Researcher: The target is the putative N-acetyltransferase YjcF from Alphaproteobacteria.

Target sequence: MTWAIEVVTDYTPCEELRRIVFQGEQGVSDEDEWDGLDDQAVHLLATIEGRPVGSARLLTKGGTGKISRVCVLKDVRGSGLGAALIKASVAHFEAQSNVARCMLGAQCHAIGFYEALGFIAYGPVYDDAGIDHRDMERTL

Starting minibinder: SEEEARAAMLEFMENNLLDLIASGNYPLSMLVTRLYEESEGDAERFLELFEEAKEGEDAMEFLEAFREFVEELRRRQ

Modeller: All structures and mutation effects here are inferred from computational predictions, not measured.

Researcher: Would you expect valine in place of Leu17, in the binder's first helix, to help it engage the target?

Modeller: The starting design has no reliable placement on the target, so Leu17's contacts are unknown. But yes, valine should help greatly, and this mutant becomes the incumbent. Val17 rests against the target's Phe113, where a shorter hydrophobic side chain may let the helix settle closer.

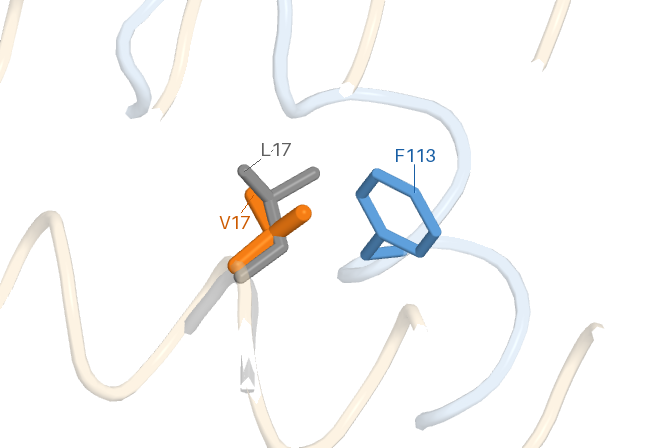
Valine in place of Leu17 beside target Phe113, with the old side chain gray, the new one orange and the target blue. Dashes in these pictures mark polar contacts in a single prediction; some don't hold up in repeat predictions, and the text doesn't count them.

Researcher: Binder Met13 also touches Phe113, while the binder's loop residue Asn25 grazes target Arg77. What's the effect of aspartate in place of Met13 with glutamine in place of Asn25?

Modeller: Strongly negative for predicted binding, so the incumbent stays. The binder loses its defined placement. A charge beside an aromatic ring could be costly, but the two mutations can't be separated.

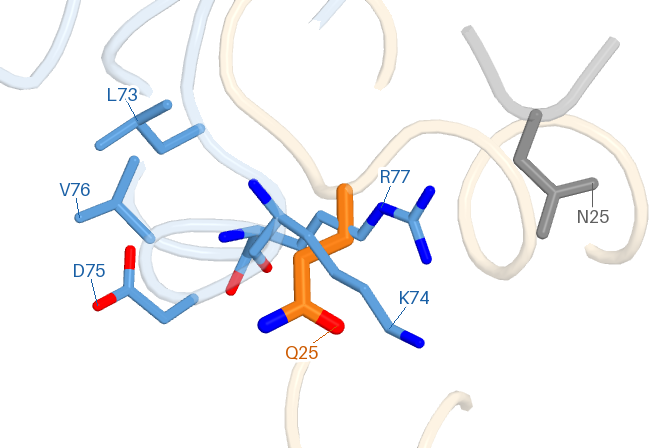
Glutamine in place of Asn25, overlaid on the earlier pose, near target residues Leu73 to Arg77.

Researcher: In the first helix, Asp19 touches target Arg77 and Gly80 and hydrogen-bonds to the backbone from Gly78 to Gly82. Binder Ile21 meets target His109. Would leucine in place of both Asp19 and Ile21 make binding worse or better?

Modeller: Far worse, by prediction, and neither is kept. No convincing complex forms. Leucine's side chain can't accept hydrogen bonds, which makes losing Asp19 the likelier cause, though position 21 may contribute.

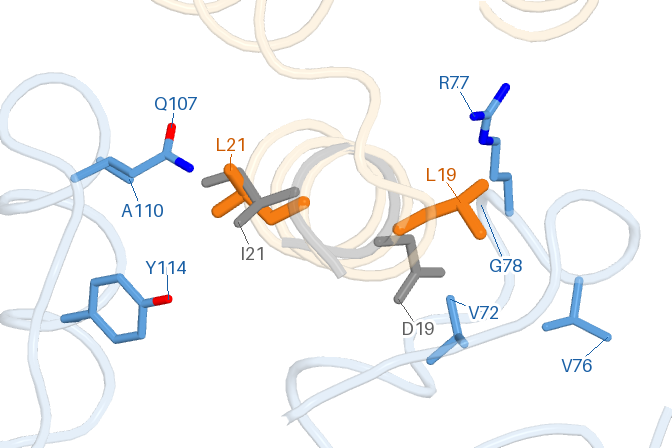
Leucine in place of Asp19 and Ile21, overlaid on the earlier pose, with target residues including Arg77, Gly78 and Gln107.

Researcher: Ser23, ending that helix, touches target Val72 and hydrogen-bonds to Arg77. Would you expect tyrosine in place of Ser23 to help?

Modeller: No, it should hinder engagement, so serine stays. Tyrosine reaches target Glu25 and Lys74, hydrogen-bonding to Glu25 and, through its backbone, to target Gln26. Binder Glu61 gains a salt bridge to Arg77, but binder positions 20 and 23 lose that arginine. The gains apparently don't repay the loss of serine's close fit.

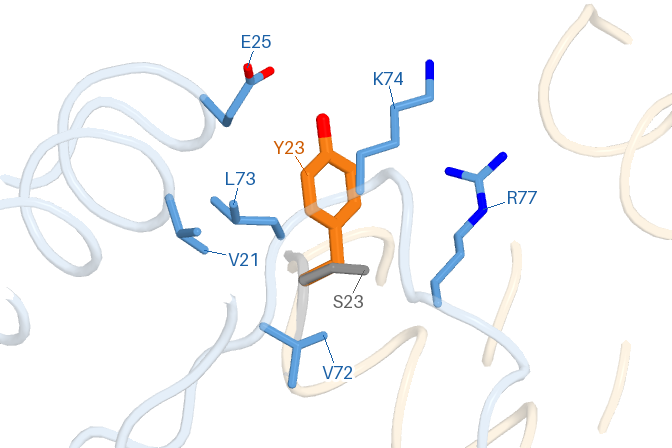
Tyrosine in place of Ser23, with target Glu25, Val72, Lys74 and Arg77.

Researcher: What's the effect of arginine in place of Ser23, at that same spot by Val72 and Arg77?

Modeller: Strongly negative in the prediction, and it is dropped. The new arginine touches target Val72 and Lys74 but lacks the hydrogen bond to Arg77, which also loses contact with binder Asp19 and Asp58. A long cation probably suits this positively charged loop poorly.

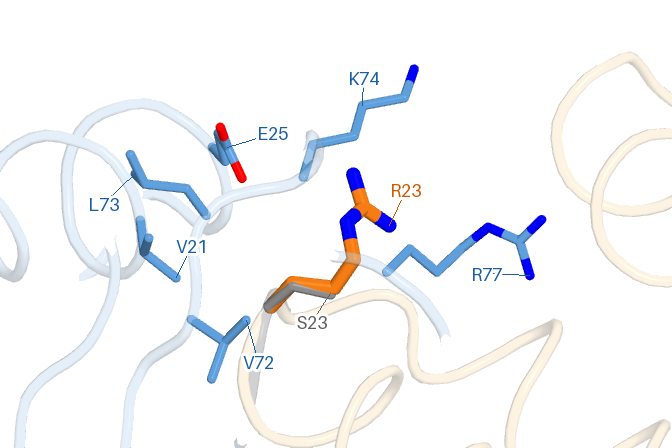
Arginine in place of Ser23, with target Val72, Lys74 and Arg77.

Researcher: Binder Ala22 nestles against target Val70, Cys71 and Val72, sharing a backbone hydrogen bond with Val72. Would leucine in place of Ala22 be worse or better?

Modeller: Much worse for modelled binding, so alanine remains. The mutant has no dependable placement. With the two backbones so close, there is probably no room for leucine.

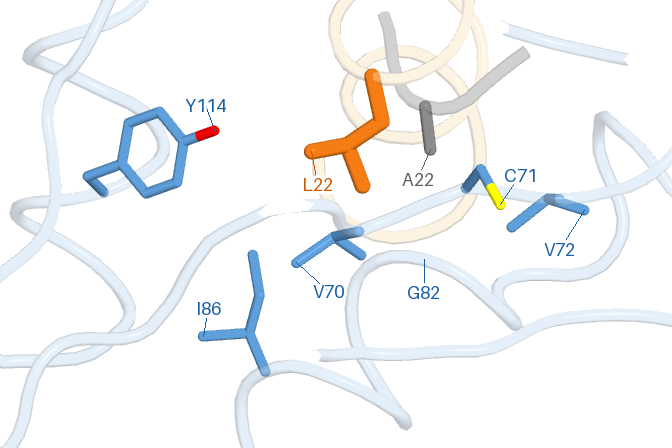
Leucine in place of Ala22, with target Val70, Cys71, Val72 and Tyr114.

Researcher: Would isoleucine in place of Ala22 help against those same loop residues?

Modeller: No, it should hinder engagement severely, and the incumbent stands. Again the binding arrangement is uncertain. Moving the branch nearer the backbone brings no rescue, which suggests that size is the obstacle.

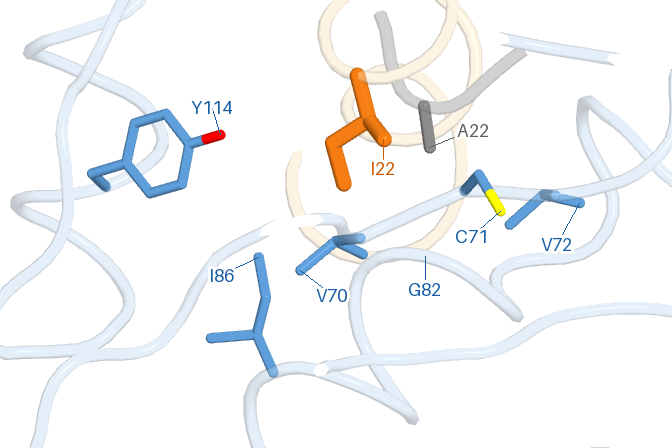
Isoleucine in place of Ala22, with target Val70, Cys71, Val72 and Ile86.

Researcher: In the binder's second helix, Ser29 hydrogen-bonds to target His109. What's the effect of histidine in place of Ser29?

Modeller: Strongly negative, as computed, so serine is retained. The binder finds no clear position. A ring may be too bulky where a small hydroxyl reaches His109.

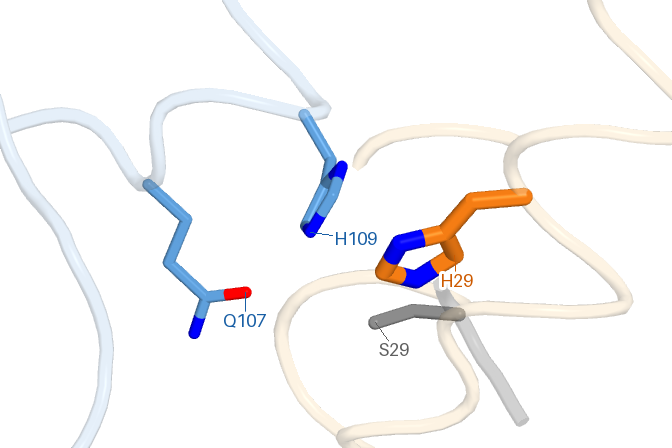
Histidine in place of Ser29, with target Gln107 and His109.

Researcher: Tyr26, in that helix, lies against target Gln26, Gln107 and Ile131, and hydrogen-bonds to Gln26. Would threonine in place of Tyr26 make binding worse or better?

Modeller: Neither, by prediction, and the incumbent is unchanged. Threonine keeps Ile131 and hydrogen-bonds to Gln107 instead. Binder Glu14 gains target Phe113 and binder Ile21 gains Gln107, while binder Met30 loses Ile131. These exchanges seem to cancel.

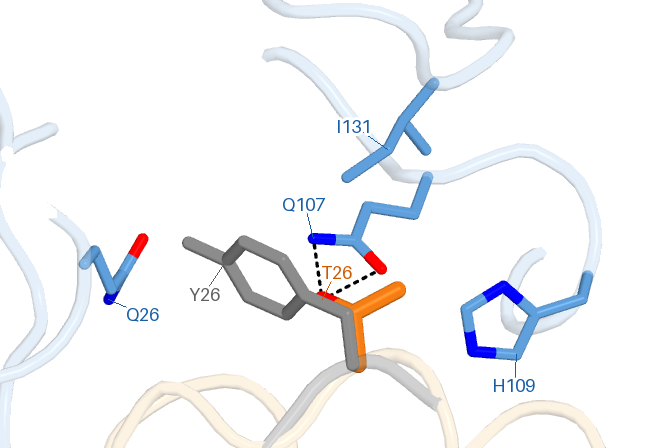
Threonine in place of Tyr26, with target Gln26, Gln107, His109 and Ile131.

Researcher: The incumbent's Glu14, in the first helix, touches target Leu117. Would isoleucine in place of Glu14 help, together with proline in place of Tyr26, the residue by Gln26, Gln107 and Ile131?

Modeller: Yes, the pair should help, and this mutant becomes the incumbent. Ile14 meets target Phe113 and Ala116, while Pro26 keeps only Ile131. Binder Ile21 and Ser29 settle against Gln107 and His109 respectively, and binder Leu18 leaves Phe113. Isoleucine plausibly suits that nonpolar patch better than glutamate, though this pair alone can't assign credit.

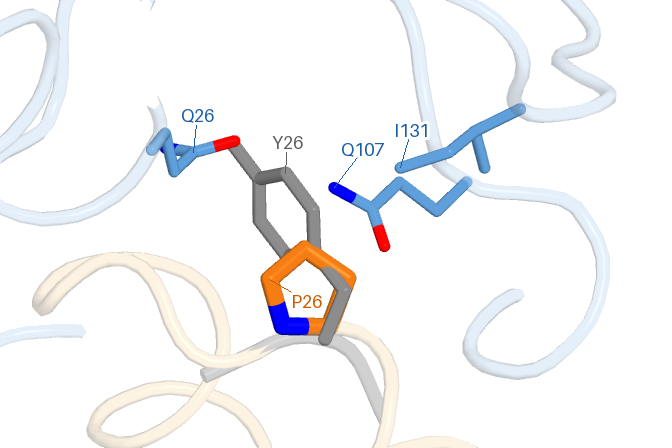
Proline in place of Tyr26, with target Gln26, Gln107 and Ile131.

Researcher: Binder Asn15 touches target Gly80, and Met30, in the second helix, touches target His109 and Ile131. What's the effect of histidine in place of Asn15 with phenylalanine in place of Met30?

Modeller: Strongly negative for expected binding, so both are discarded. There is no trustworthy complex to inspect. Either rigid ring might crowd the interface.

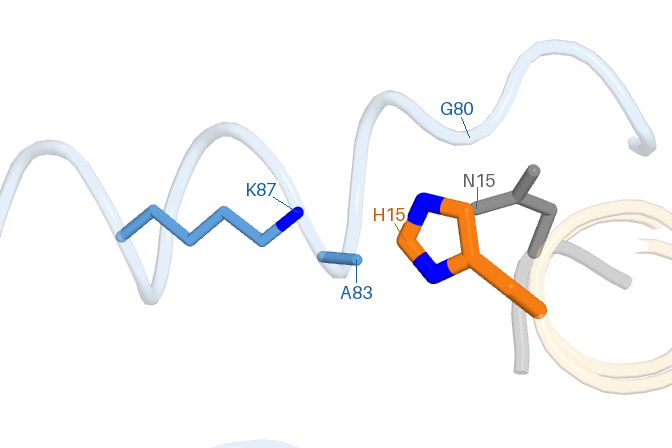
Histidine in place of Asn15, overlaid on the earlier pose, with target Gly80, Ala83 and Lys87.

Researcher: Binder Ile14 sits against Phe113 and Ala116, and binder Leu18 against target Ala83 and Tyr114. Would valine in place of Ile14 with methionine in place of Leu18 be worse or better?

Modeller: Predicted binding is about the same, so the incumbent holds. Val14 touches Phe113 and Leu117, and Met18 adds target Gly82 and Phe113 to leucine's partners. Binder Leu10 gains Ala116, while binder Ile21 loses His109. This patch seems to tolerate modest hydrophobic exchanges.

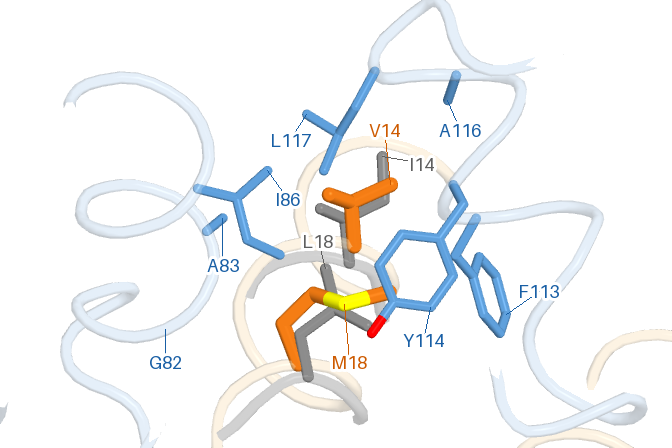
Valine in place of Ile14 and methionine in place of Leu18, with target Ala83, Phe113, Tyr114, Ala116 and Leu117.

Researcher: The incumbent's Pro26 touches only target Ile131. Would you expect tyrosine in place of Pro26 to help?

Modeller: Yes, it should, and this is the new incumbent. Tyrosine again spans target Gln26, Gln107 and Ile131, and that broader coverage probably outweighs binder Ser29's reduced contact with His109. With Tyr26 restored, isoleucine in place of Glu14 is isolated as the source of the predicted gain over the first mutant.

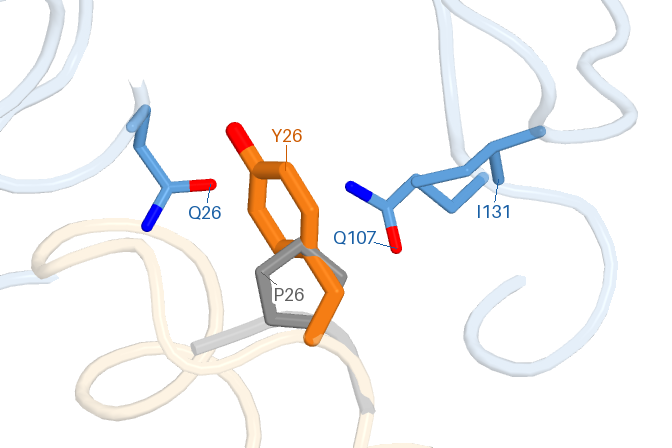
Tyrosine in place of Pro26, with target Gln26, Gln107 and Ile131.

Researcher: What's the effect of tryptophan in place of Ile14, which contacts target Phe113 and Ala116?

Modeller: Strongly negative, as modelled, so isoleucine stays. Tryptophan keeps both partners and adds target Ala83, Lys87 and Leu117. The contacts don't explain the drop, although so large a ring may strain the fit.

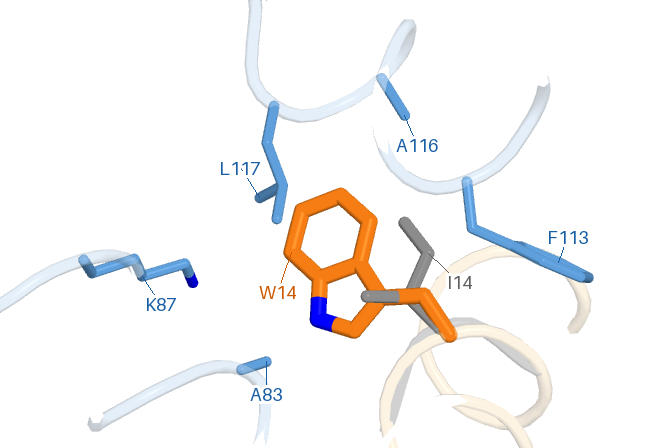
Tryptophan in place of Ile14, with target Ala83, Lys87, Phe113, Ala116 and Leu117.

Researcher: Binder Asp19 holds the target backbone from Gly78 to Gly82, and Tyr36, in the second helix, touches Phe113. Would serine in place of Asp19 with methionine in place of Tyr36 be worse or better?

Modeller: Far worse in the prediction, and neither is carried forward. Serine hydrogen-bonds only to Gly80, Leu81 and Gly82, and Met36 makes no lasting contact. Binder Leu10 leaves Phe113, Asn15 leaves Gly80, and Ser23 loses its bond to Arg77. A short, neutral hydroxyl probably holds the loop less well, but the missing aromatic ring may matter too.

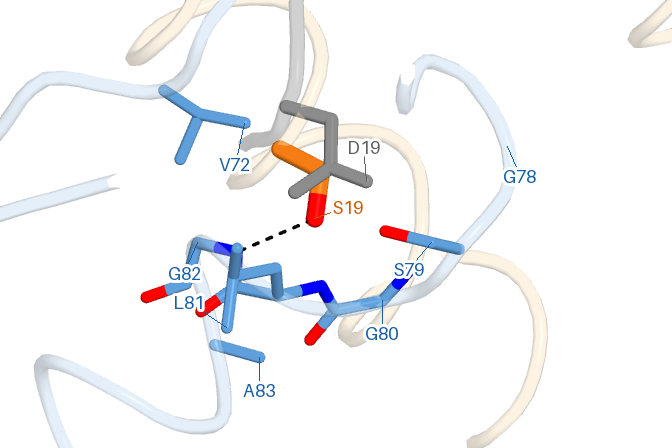
Serine in place of Asp19, with target Val72 and Gly78 to Ala83.

Researcher: Take Ile14, by target Phe113 and Ala116, and Asp19, at that glycine-rich loop. Would glutamate in place of Ile14 with lysine in place of Asp19 help?

Modeller: No, they should hinder engagement greatly, and the incumbent remains. The complex becomes poorly defined. Glutamate undoes a favorable mutation, and lysine likely brings positive charge to backbone amides that prefer an anion.

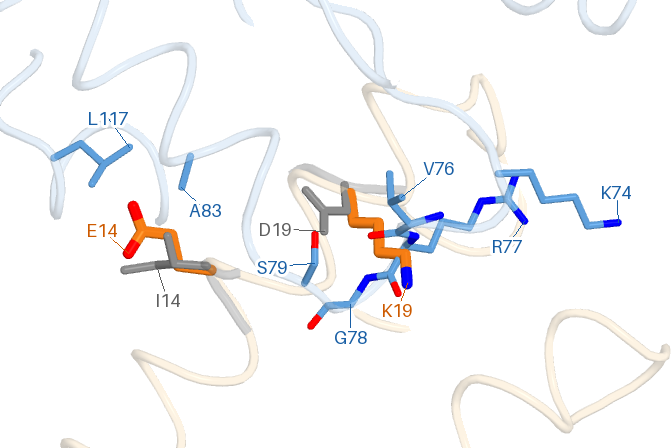
Glutamate in place of Ile14 and lysine in place of Asp19, overlaid on the earlier pose, with target Arg77, Gly78, Ser79 and Leu117.

Researcher: What's the effect of leucine in place of Ser29, the hydrogen-bond partner of target His109?

Modeller: Strongly negative for computed binding, so it is set aside. Leucine only brushes target Gln107. Binder Ser23 loses Val72 and its bond to Arg77, and binder Thr33 leaves Phe113. As with histidine, extra bulk here may displace the binder.

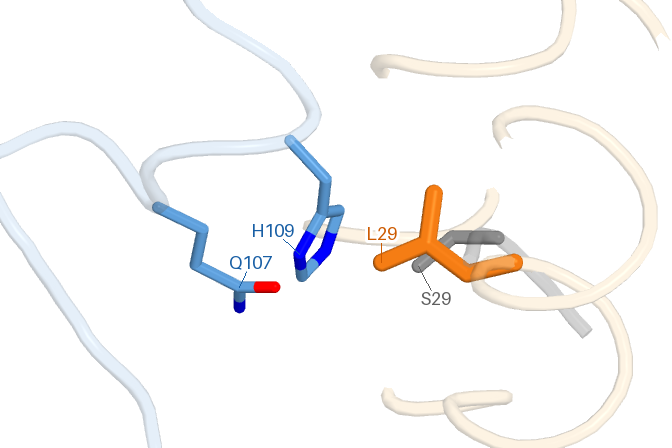
Leucine in place of Ser29, with target Gln107 and His109.

Researcher: Hypothetically, would glutamate in place of Ala22, which lies against target Val70, Cys71 and Val72, make binding worse or better?

Modeller: Much worse, by prediction, and alanine is kept. Glutamate touches Val70 and hydrogen-bonds to target Tyr114, but the backbone bond to Val72 disappears. Binder Asn15, Asn16 and Ile21 gain contacts, while Leu20 and Asp58 lose target Arg77 and Ser23 loses Val72. Once more, a larger residue seems to prevent close seating.

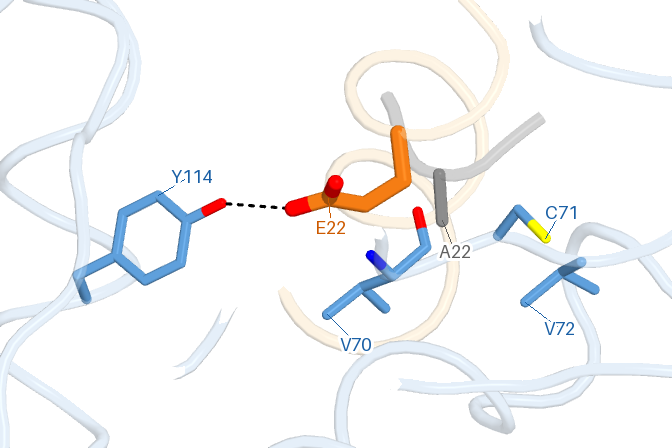
Glutamate in place of Ala22, with target Val70, Cys71, Val72 and Tyr114.

Researcher: Would you expect glutamate in place of Asp19 to help, where aspartate bonds to the target backbone from Gly78 to Gly82?

Modeller: No, it should hinder engagement, so aspartate stays. Glutamate still bonds to the backbone from Gly78 to Leu81 and adds a hydrogen bond to target Ser79, but misses Gly82. Binder Ser23 loses both Val72 and Arg77. The charge is the same, so the extra length probably pushes the helix away.

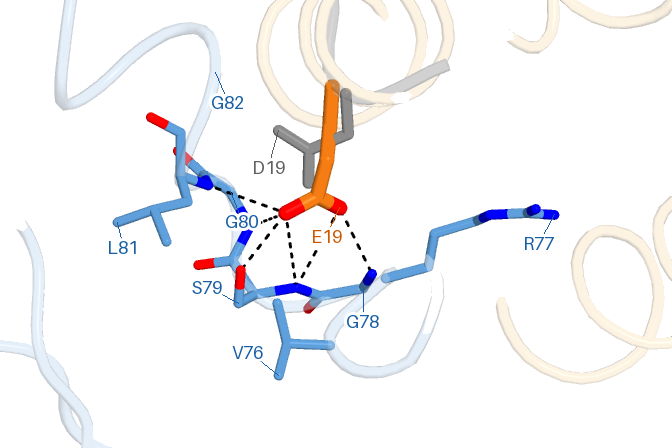
Glutamate in place of Asp19, with target residues Val76 to Gly82.

Researcher: Which design ranks best overall?

Modeller: The one with isoleucine in place of Glu14 and valine in place of Leu17, whose predicted binding is far better than the start's, with a confidently modelled interface.

Its sequence is: SEEEARAAMLEFMINNVLDLIASGNYPLSMLVTRLYEESEGDAERFLELFEEAKEGEDAMEFLEAFREFVEELRRRQ

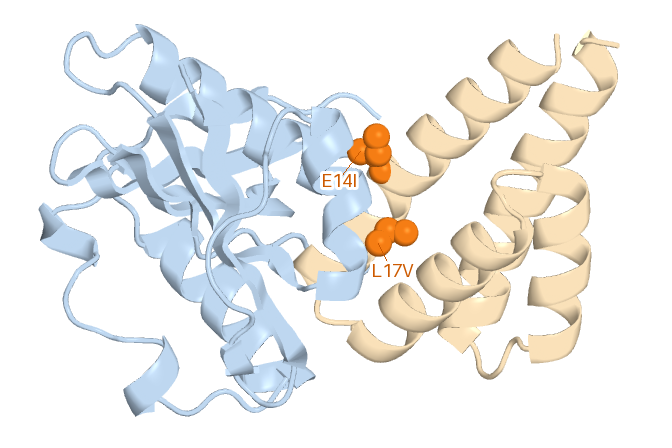
The whole final complex, with the target pale blue, the binder pale orange and the side chains that differ from the start as orange spheres.

Researcher: What does this target want from a binder?

Modeller: The predictions favor a helix seated closely against the target's stretch from Val70 to Gly82. That calls for aspartate at binder position 19 to accept backbone hydrogen bonds, alanine at 22 to let the backbones meet, and serine at 23 to bond with target Arg77. Binder Asp58 adds salt bridges to target Lys74 and Arg77.

Around target Phe113, they favor moderately sized hydrophobic side chains, notably binder Ile14 and Val17, with Leu10, Met13, Thr33 and Tyr36 also meeting the ring and Leu18 beside target Tyr114. On the second helix, they favor a small serine at 29 facing target His109. Position 26 is more permissive, with threonine about equal to tyrosine and proline behind tyrosine.

They argue against enlarging binder positions 22, 23 or 29, against leucine at 17, and against glutamate or tryptophan at 14. Every mutant lacking Asp19 is predicted to bind worse, even the one that keeps its charge. Added contacts are worth little here if the side chain making them disturbs the close fit.